Interviewer: The target is an exopolysaccharide biosynthesis acetyltransferase from Phascolarctobacterium, or possibly one domain of it: MIKLISKHLMRLKNTLYRRIKVFSFKCQYGNQFKAQKFHFREGFHIFIEESGVVQIGKNVFFNNNCSITSRKLVEIGDNCIFGENVKIYDHNHKFKDKNKLIAEQGFISEPVTIGNNCWISTNVTILKGVRIGANTVIGAGVIVYKDIPENSIIINKQDIINLGKDSI

The starting binder is a nanobody of 120 residues: QVQLQESGGGLVQAGGSLRLSCAASGRTSSIEFMAWFRQTPGKEREFVAAIHLDVDNTLYADSVKGRLTISRGNAKNTVSLQMNVLKPDDTAVYYCAAGKRFNFGSYDYWGQGTQVTVSS

A model of the two together, with the target as the first chain:
């Protein structure tokens, strides 16, 4: 009985948390935030600046500590799942003017789009201007800076240098 | 239902300019973006430019940046494409599209197209 009651209270808490946070995004951003029904765990943030737009499709799930920061466009299709600590940016600071502080140099912004039915694994960072095609899997810890065709699998590649047991 | 009507196509010499227009009518509450695509015979439709109807936000294909400008028209749900420094490679049928999303596969409504021909 105690375990069943605790399970129901946790589900209620999570539902209220999501509803309050989505309402807050709608109040703060108006037409710049468009979302169908989606779910997220704790630490989810959306930051929209200037004329940025964030659009989220239906049946999308964000695990803990995901964030979207937009100054141009971030569009996420239907049925996507995101691991923990996924960061999506559609802009970079400019930094090449040595006579100004970086904070004073402004931004370069380019749209990010993610197609339907993508799995973006834990600790993935998606950078400005990236188009990810539908049905794509992005492996954990990948930094995405190029367009990815639909039906792709992106993984990290490692150089393993085996020094042997007798090397040291 | 949303209906789209393009206008403004024609023949122009290389280096010249054209202004295309598209008006959306009907159930326009179902659209967020209007866009221009183009198609040459035997090729897939190519994204050109898009504009958000409510927010001052425009998007361009790399191939047209700096030469083509999408803007809202004076009438509600009207967009135009100002085409400058036209090249023969810009010859195509230009289609107006509308939908809820920027993504190419999300445009639900399409116009009939207007021919743009750029002579060398």
């Amino acid at each position: 009985m105690i375990k069943l009651i605790s399970k129901h209270l946790m589900r209620l808490k999570n539902t209220l948390y999501r509803r309050i946070k989505v309402f807050s995004f709608k109040c703060q951003y108006g037409n710049q935030f468009k979302a169908q029904k989606f779910h997220f765990r704790e630490g989810f943030h959306i930051f929209i600046e200037e004329s940025g737009v964030v659009q989220i499709g239906k049946n999308v799930f964000f695990n803990n500590n995901c964030s979207i920061t937009s100054r141009k466009l971030v569009e996420i299709g239907d049925n996507c799942i995101f691991g923990e600590n996924v960061k999506i940016y559609d802009h970079n600071h400019k930094f090449k003017d040595k006579n100004k502080l970086i904070a004073e140099q402004g931004f370069i912004s380019e749209p990010v789009t993610i197609g339907n039915n993508c799995w973006i694994s834990t600790n993935v960072t998606i950078l400005k201007g990236v188009r990810i095609g539908a049905n794509t899997v992005i492996g954990a810890g990948v930094i995405v800076y190029k367009d990815i065709p639909e039906n792709s699998i992106i993984i990290n590649k490692q150089d393993i240098i085996n020094l042997g047991k007798d090397s040291i | 239902q949303v209906q789209l009507q393009e206008s403004g196509g024609g023949l122009v010499q290389a280096g010249g300019s054209l202004r295309l227009s598209c008006a959306a009518s009907g159930r326009t509450s179902s659209i967020e973006f209007m866009a221009w695509f183009r198609q040459t015979p035997g090729k897939e439709r190519e994204f050109v430019a898009a504009i958000h109807l409510d927010v001052d936000n425009t998007l361009y294909a790399d191939s047209v940046k700096g030469r083509l400008t999408i803007s809202r028209g004076n009438a509600k749900n009207t967009v135009s494409l100002q085409m400058n420094v036209l090249k023969p490679d810009d010859t195509a049928v230009y289609y107006c599209a509308a939908g809820k999303r920027f993504n190419f596969g999300s445009y639900d409504y399409w116009g009939q197209g207007t021919q743009v021909t750029v002579s060398s």

Where do they meet?

Designer: The site spans target strand residues such as V53, Q55, L73 and E75, and loop residues including N31, S51, K72, D78 and P111. The nanobody reaches it with all three CDR loops. Numbering is sequential along each chain, rather than by an antibody scheme. All the structures and binding outcomes here are computed, and none is measured.

Interviewer: Take the starting binder as the working design, the one each mutant is built on and compared with. What happens with F33→R in CDR1 and T58→D in CDR2?

Designer: That mutant ranks far lower and has no reliable docked position. Binder F33 normally rests against target L73, and the backbone of binder T58 hydrogen-bonds to target K72. A charged arginine probably makes a poor partner for leucine, but either mutation could be responsible.

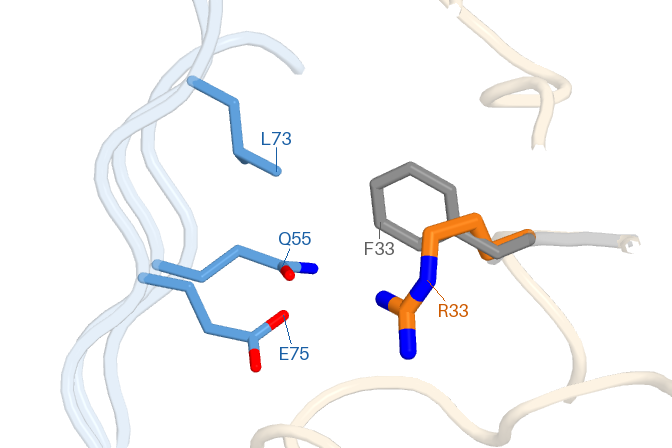
F33→R laid onto the earlier pose near target Q55, L73 and E75, with the old side chain gray, the new one orange and target residues blue. Each close-up shows one of several predicted models, with close polar atoms joined by dashes; only those that persist from model to model count as bonds in the text.

Interviewer: How about F102→L in CDR3?

Designer: Predicted affinity is about unchanged, so the working design stays. Like the phenylalanine, leucine lies against target L73 and keeps a backbone hydrogen bond to E75, and it also reaches P111. Binder F104 gains contact with target R131, while binder N103 loses its backbone bond to E75. An aromatic ring seems dispensable here if another suitable hydrophobic group replaces it.

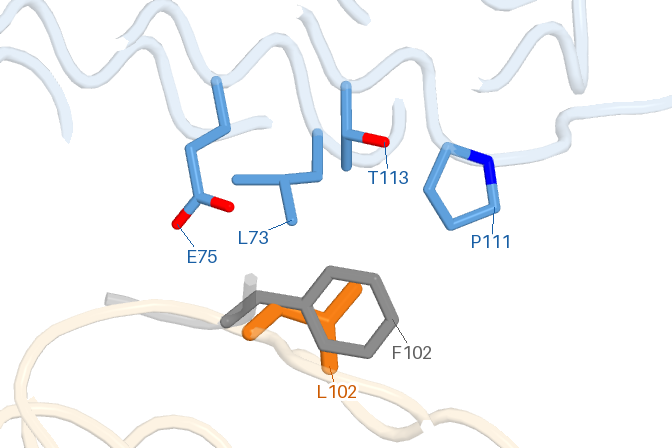
F102→L with target L73, E75, P111 and T113.

Interviewer: And its CDR3 neighbours, with K100→Y and R101→K?

Designer: Together they are expected to reduce affinity sharply, and the model cannot place the binder with confidence. In the working design, the backbone of K100 bonds to target Q55, while R101 lies along target E75 and forms a salt bridge with D78. Lysine keeps the charge but lacks arginine's broad hydrogen-bonding tip. That may matter, though so may the bulky tyrosine.

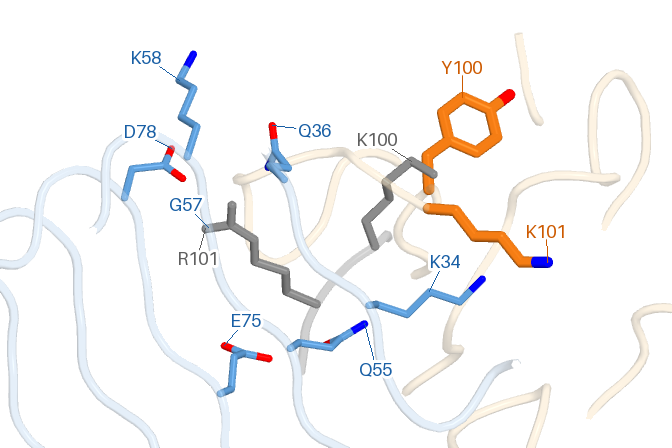
K100→Y and R101→K laid onto the earlier pose near target Q55, E75 and D78.

Interviewer: What does D56→K do in CDR2?

Designer: It ranks lower, with no dependable pose. Binder D56 bonds to target S51 through its backbone, which lysine also has, so that contact doesn't explain the loss. The aspartate might help shape the loop.

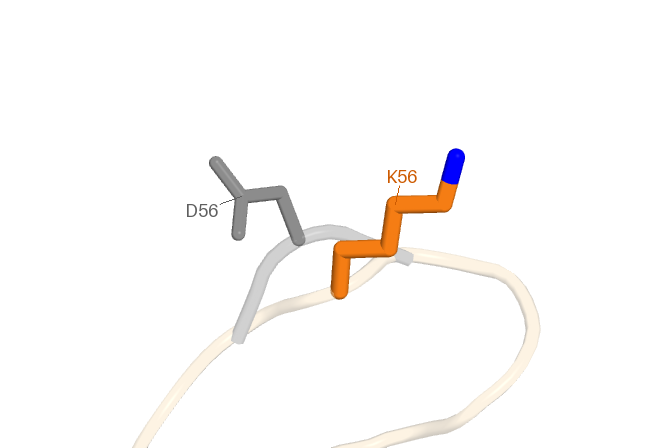
D56→K, with no target residue close enough to be drawn.

Interviewer: Suppose it's D56→S, along with F102→V.

Designer: That mutant is predicted to bind much more weakly, and its placement is uncertain. Serine may not support the CDR2 turn beside target S51 as aspartate does. Valine is shorter than phenylalanine or leucine and may cover target L73 poorly. The two effects can't be separated.

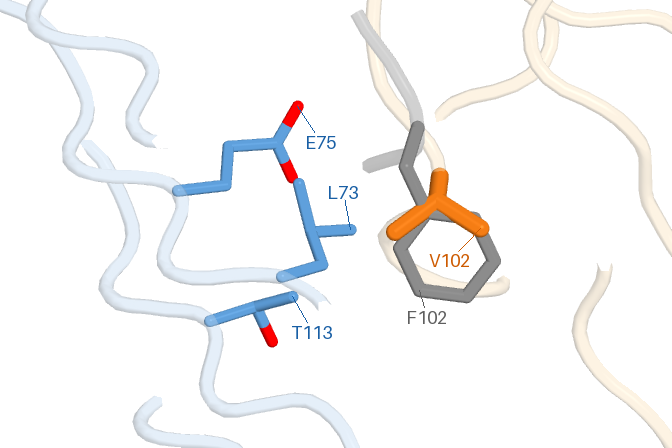
F102→V with target L73, E75 and T113.

Interviewer: What about E32→P in CDR1?

Designer: It is expected to enhance affinity greatly, and it becomes the working design. The glutamate's contact and salt bridge with target K34 give way to proline resting against target N31. CDR2 adjusts too: binder H52 leaves target V53 to touch N31 and bond to its backbone, binder D54 trades packing against N31 for a hydrogen bond, and binder V55 loses contact with it. Proline restricts the backbone, so it may hold CDR1 in a shape worth more than the salt bridge.

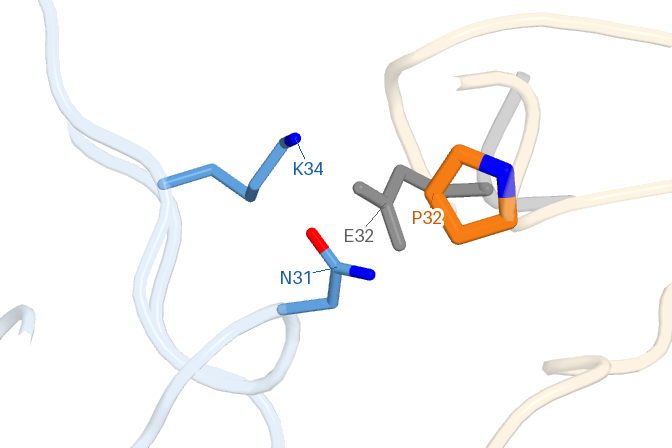
E32→P near target N31 and K34, with the old binder laid onto the new pose.

Interviewer: With that proline in place, how does D54→L fare in CDR2?

Designer: It ranks far lower, and no convincing complex emerges. Leucine is similar to aspartate in size but cannot make its side-chain hydrogen bonds. Losing the bond to target N31 may be costly in this particular arrangement of the loops.

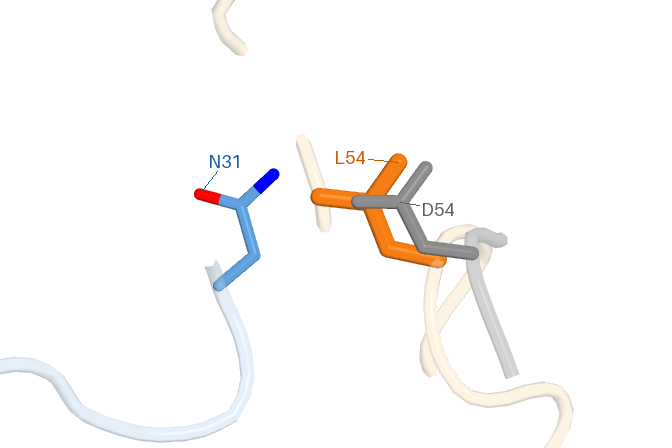
D54→L laid onto the earlier pose beside target N31.

Interviewer: What comes of L59→F in CDR2 with G105→R in CDR3?

Designer: The pair is predicted to bind more tightly, and both mutations enter the working design. Binder L59 was touching target L73, whereas the phenylalanine spreads across K72, L73 and P111. A broad ring suits that surface of leucine, proline and the hydrocarbon part of lysine. G105 had no lasting contact, and the arginine only grazes target E150. Binder P32 and H52 also let go of target N31, H52 returns to V53, and binder D54 and V55 settle against N31. The ring looks the likelier contributor, but neither mutation is tested alone.

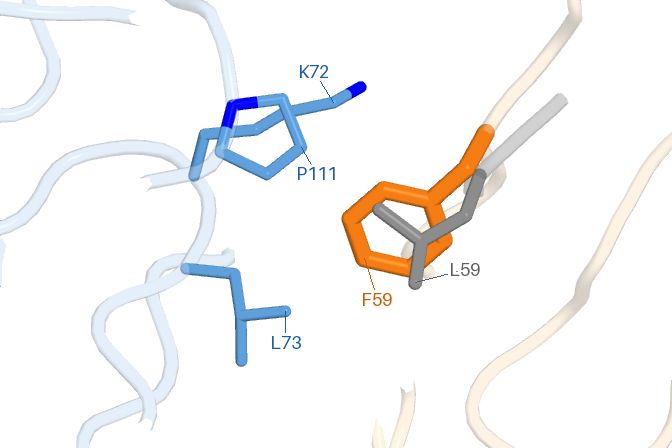
L59→F with target K72, L73 and P111.

Interviewer: And if that position changes again, F59→D?

Designer: Predicted affinity falls steeply. Aspartate still touches target K72 and P111 but loses L73. Binder N57 loses its packing against target S51 and a hydrogen bond to K72, and binder K65, in the framework, loses a salt bridge with target E110. New contacts from binder F33 to L73 and binder H52 to K34 don't compensate. I infer that this spot needs hydrophobic coverage more than a charge partner for K72.

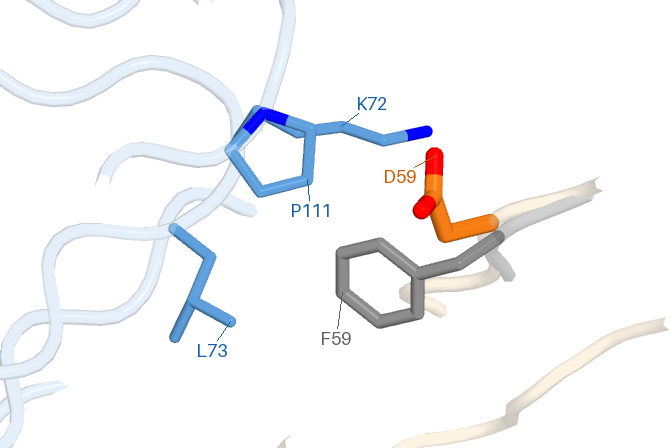
F59→D with target K72, L73 and P111.

Interviewer: What about F33→L in CDR1?

Designer: This one ranks far below the working design. Binder F33 by now leans on target Q55, and leucine keeps no steady hold on the target. Binder N57 again loses a hydrogen bond to target K72. Hydrophobicity alone seems insufficient, and the ring's reach or flat face probably matters.

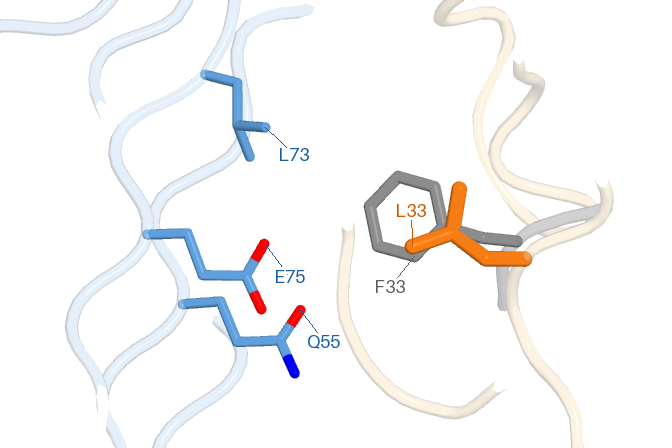
F33→L with target Q55, L73 and E75.

Interviewer: How does V55→A in CDR2 turn out?

Designer: It is expected to reduce affinity substantially. The valine nestles among target N31, Q32, S51 and V53, while alanine only brushes Q32 and V53. Hydrogen bonds from binder N57 to target K72 and from the binder N103 backbone to E75 also disappear. Valine probably fills a small hollow and thereby steadies the wider interface.

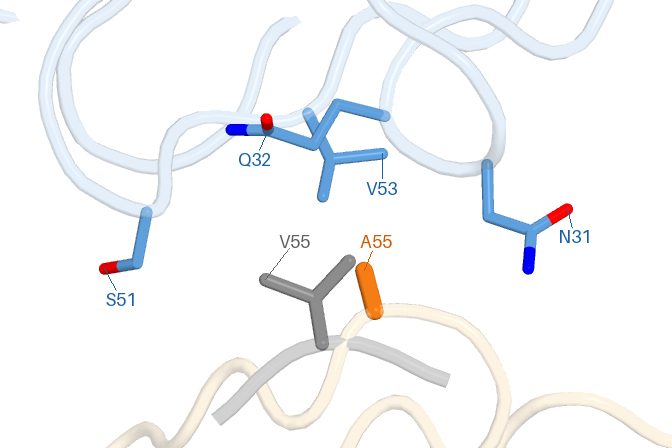
V55→A with target N31, Q32, S51 and V53.

Interviewer: And R101→Y in CDR3?

Designer: The mutant is predicted to bind far more weakly. Tyrosine still lies against target E75, adds contact with Q55 and hydrogen-bonds to Q36, but arginine's salt bridge with D78 and hydrogen bond to N116 are gone. Binder F104 picks up target P111, while binder N103 loses its backbone bond to E75. This acidic patch appears to favor arginine's charged tip over a neutral ring.

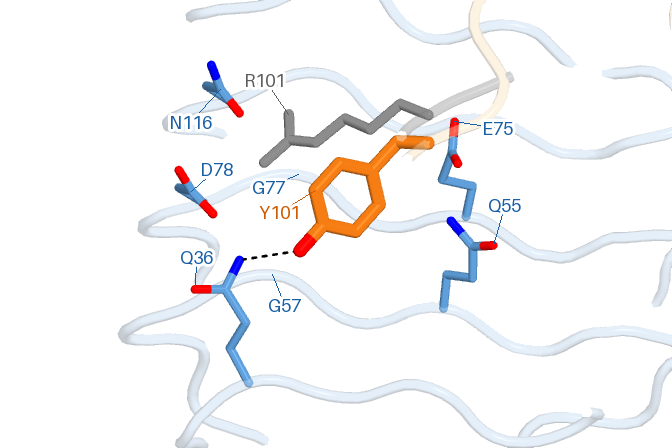
R101→Y with target Q36, Q55, E75, D78 and N116.

Interviewer: What do P32→F and D54→F do together?

Designer: They rank about level with the working design and aren't carried forward. Proline was only skimming target K34 and Q55, and its replacement rests on K34. At binder position 54, the ring keeps contact with target N31 but gives up aspartate's salt bridge with K34. Binder N57 loses its packing with target S51 and a bond to K72, and the bridge from binder K65 to target E110 goes too. New hydrophobic contact may offset those losses.

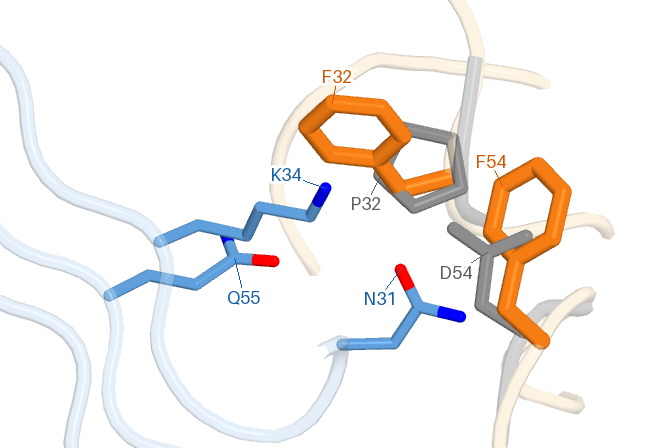
P32→F and D54→F with target N31, K34 and Q55.

Interviewer: Consider N57→E in CDR2 with F102→V.

Designer: Expected affinity drops sharply, and the binder has no trustworthy pose. N57 hydrogen-bonds to the backbone of target S51 and K72, and glutamate is longer and lacks its donor group. Binder F102 now covers target L73, P111 and T113, a lot to ask of valine. Either change could account for the result.

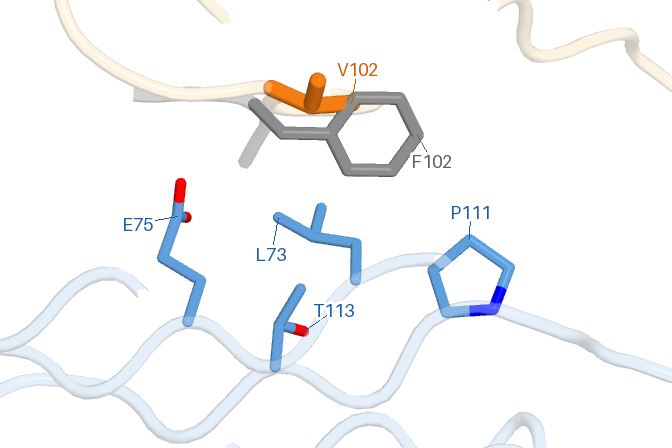
F102→V laid onto the earlier pose near target L73, E75, P111 and T113.

Interviewer: What about F59→L with R101→E?

Designer: They rank much lower, with no settled binding position. Leucine shrinks the surface offered to target K72, L73 and P111, while glutamate brings negative charge to the side chain that faced target E75 and D78. Repulsion is my main suspect, since earlier designs dock with L59, but this pair doesn't isolate it.

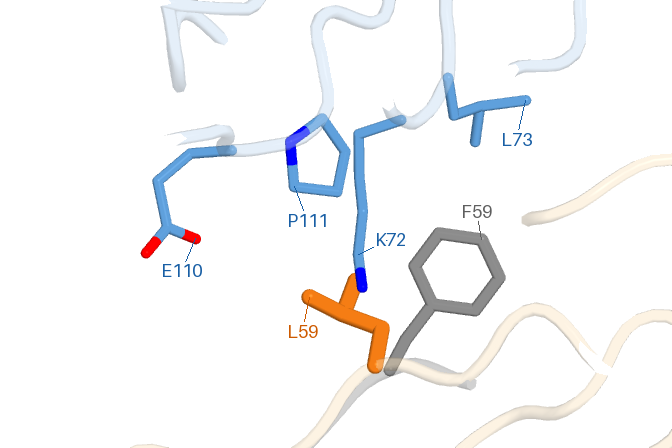
F59→L laid onto the earlier pose near target K72, L73, E110 and P111.

Interviewer: And F33→Y with F102→I?

Designer: A large loss of affinity is predicted, and the docking is unreliable. Tyrosine adds a hydroxyl to the ring beside target Q55, where there may be no room. Isoleucine branches close to the backbone, as valine does, and may fit poorly over target L73, P111 and T113. Neither explanation is tested separately.

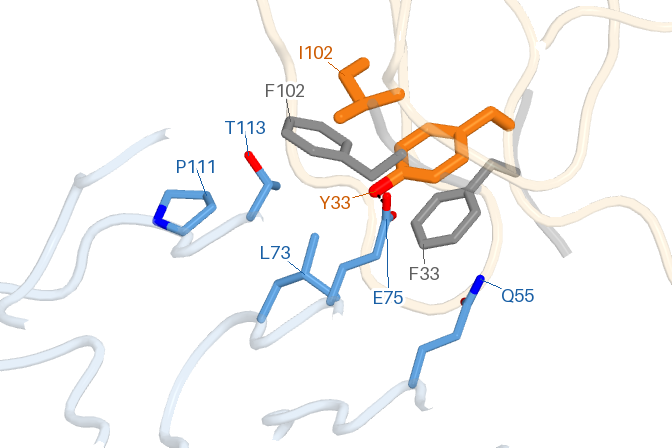
F33→Y and F102→I with target Q55, L73, P111 and T113.

Interviewer: How does D54→L do when paired with D108→A in CDR3?

Designer: The combination is expected to enhance affinity, and it becomes the working design. Leucine keeps contact with target N31 without the salt bridge to K34, and binder F33 regains target L73. Binder position 108 has no steady target contact before or after. D54→L alone ranked far lower earlier, but that was before F59 and R105, when the aspartate was hydrogen-bonded to N31. The altered surroundings or an indirect effect of A108 could explain the reversal, and the contacts don't settle which.

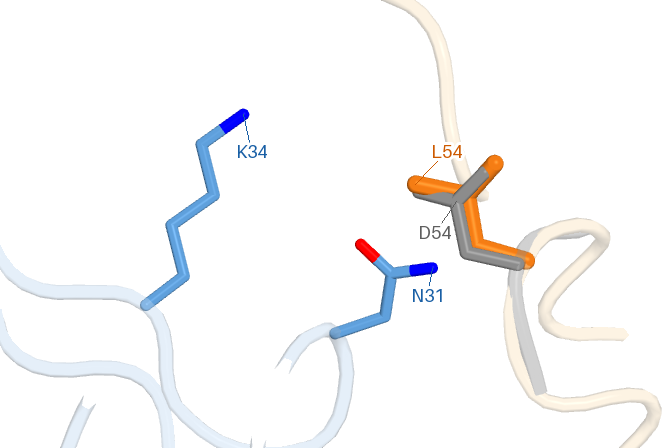
D54→L with target N31 and K34.

Interviewer: Which design comes out best overall?

Designer: That one, carrying E32→P, D54→L, L59→F, G105→R and D108→A. It ranks far higher than the start, and its interface is confidently predicted. Its sequence is: QVQLQESGGGLVQAGGSLRLSCAASGRTSSIPFMAWFRQTPGKEREFVAAIHLLVDNTFYADSVKGRLTISRGNAKNTVSLQMNVLKPDDTAVYYCAAGKRFNFRSYAYWGQGTQVTVSS

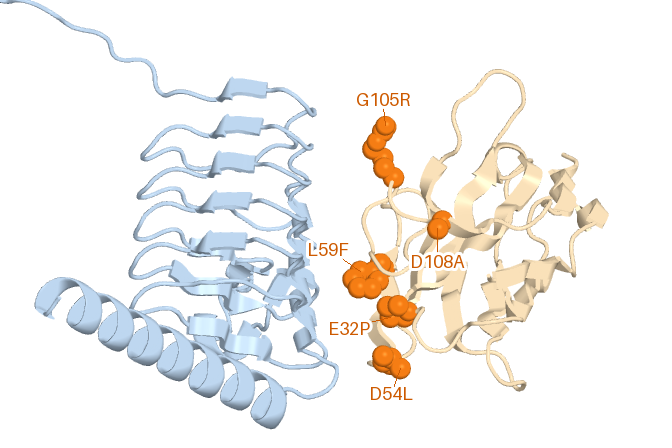
The whole final complex, with the target pale blue, the binder pale orange and side chains that differ from the start as orange spheres.

Interviewer: So what does this target want from a binder?

Designer: The predictions favor hydrophobic cover around target L73 and P111, supplied by phenylalanines at binder positions 33, 59 and 102, with leucine tolerated at 102 in the starting design. They favor valine at binder 55 to fill the space by target V53, and arginine at 101 facing target E75 and D78. Hydrogen bonds frame that core: binder N57 to target S51 and K72, and the binder backbone at 58 to K72, at 100 to Q55, and at 102 and 103 to E75. Proline is favored over glutamate at binder 32, while the choice at 54 depends on its surroundings.

The predictions argue against shrinking binder F33 or V55, putting an acid at 59, replacing R101 or swapping D56 for lysine. Valine and isoleucine at 102 also look risky, though they appear only alongside other mutations.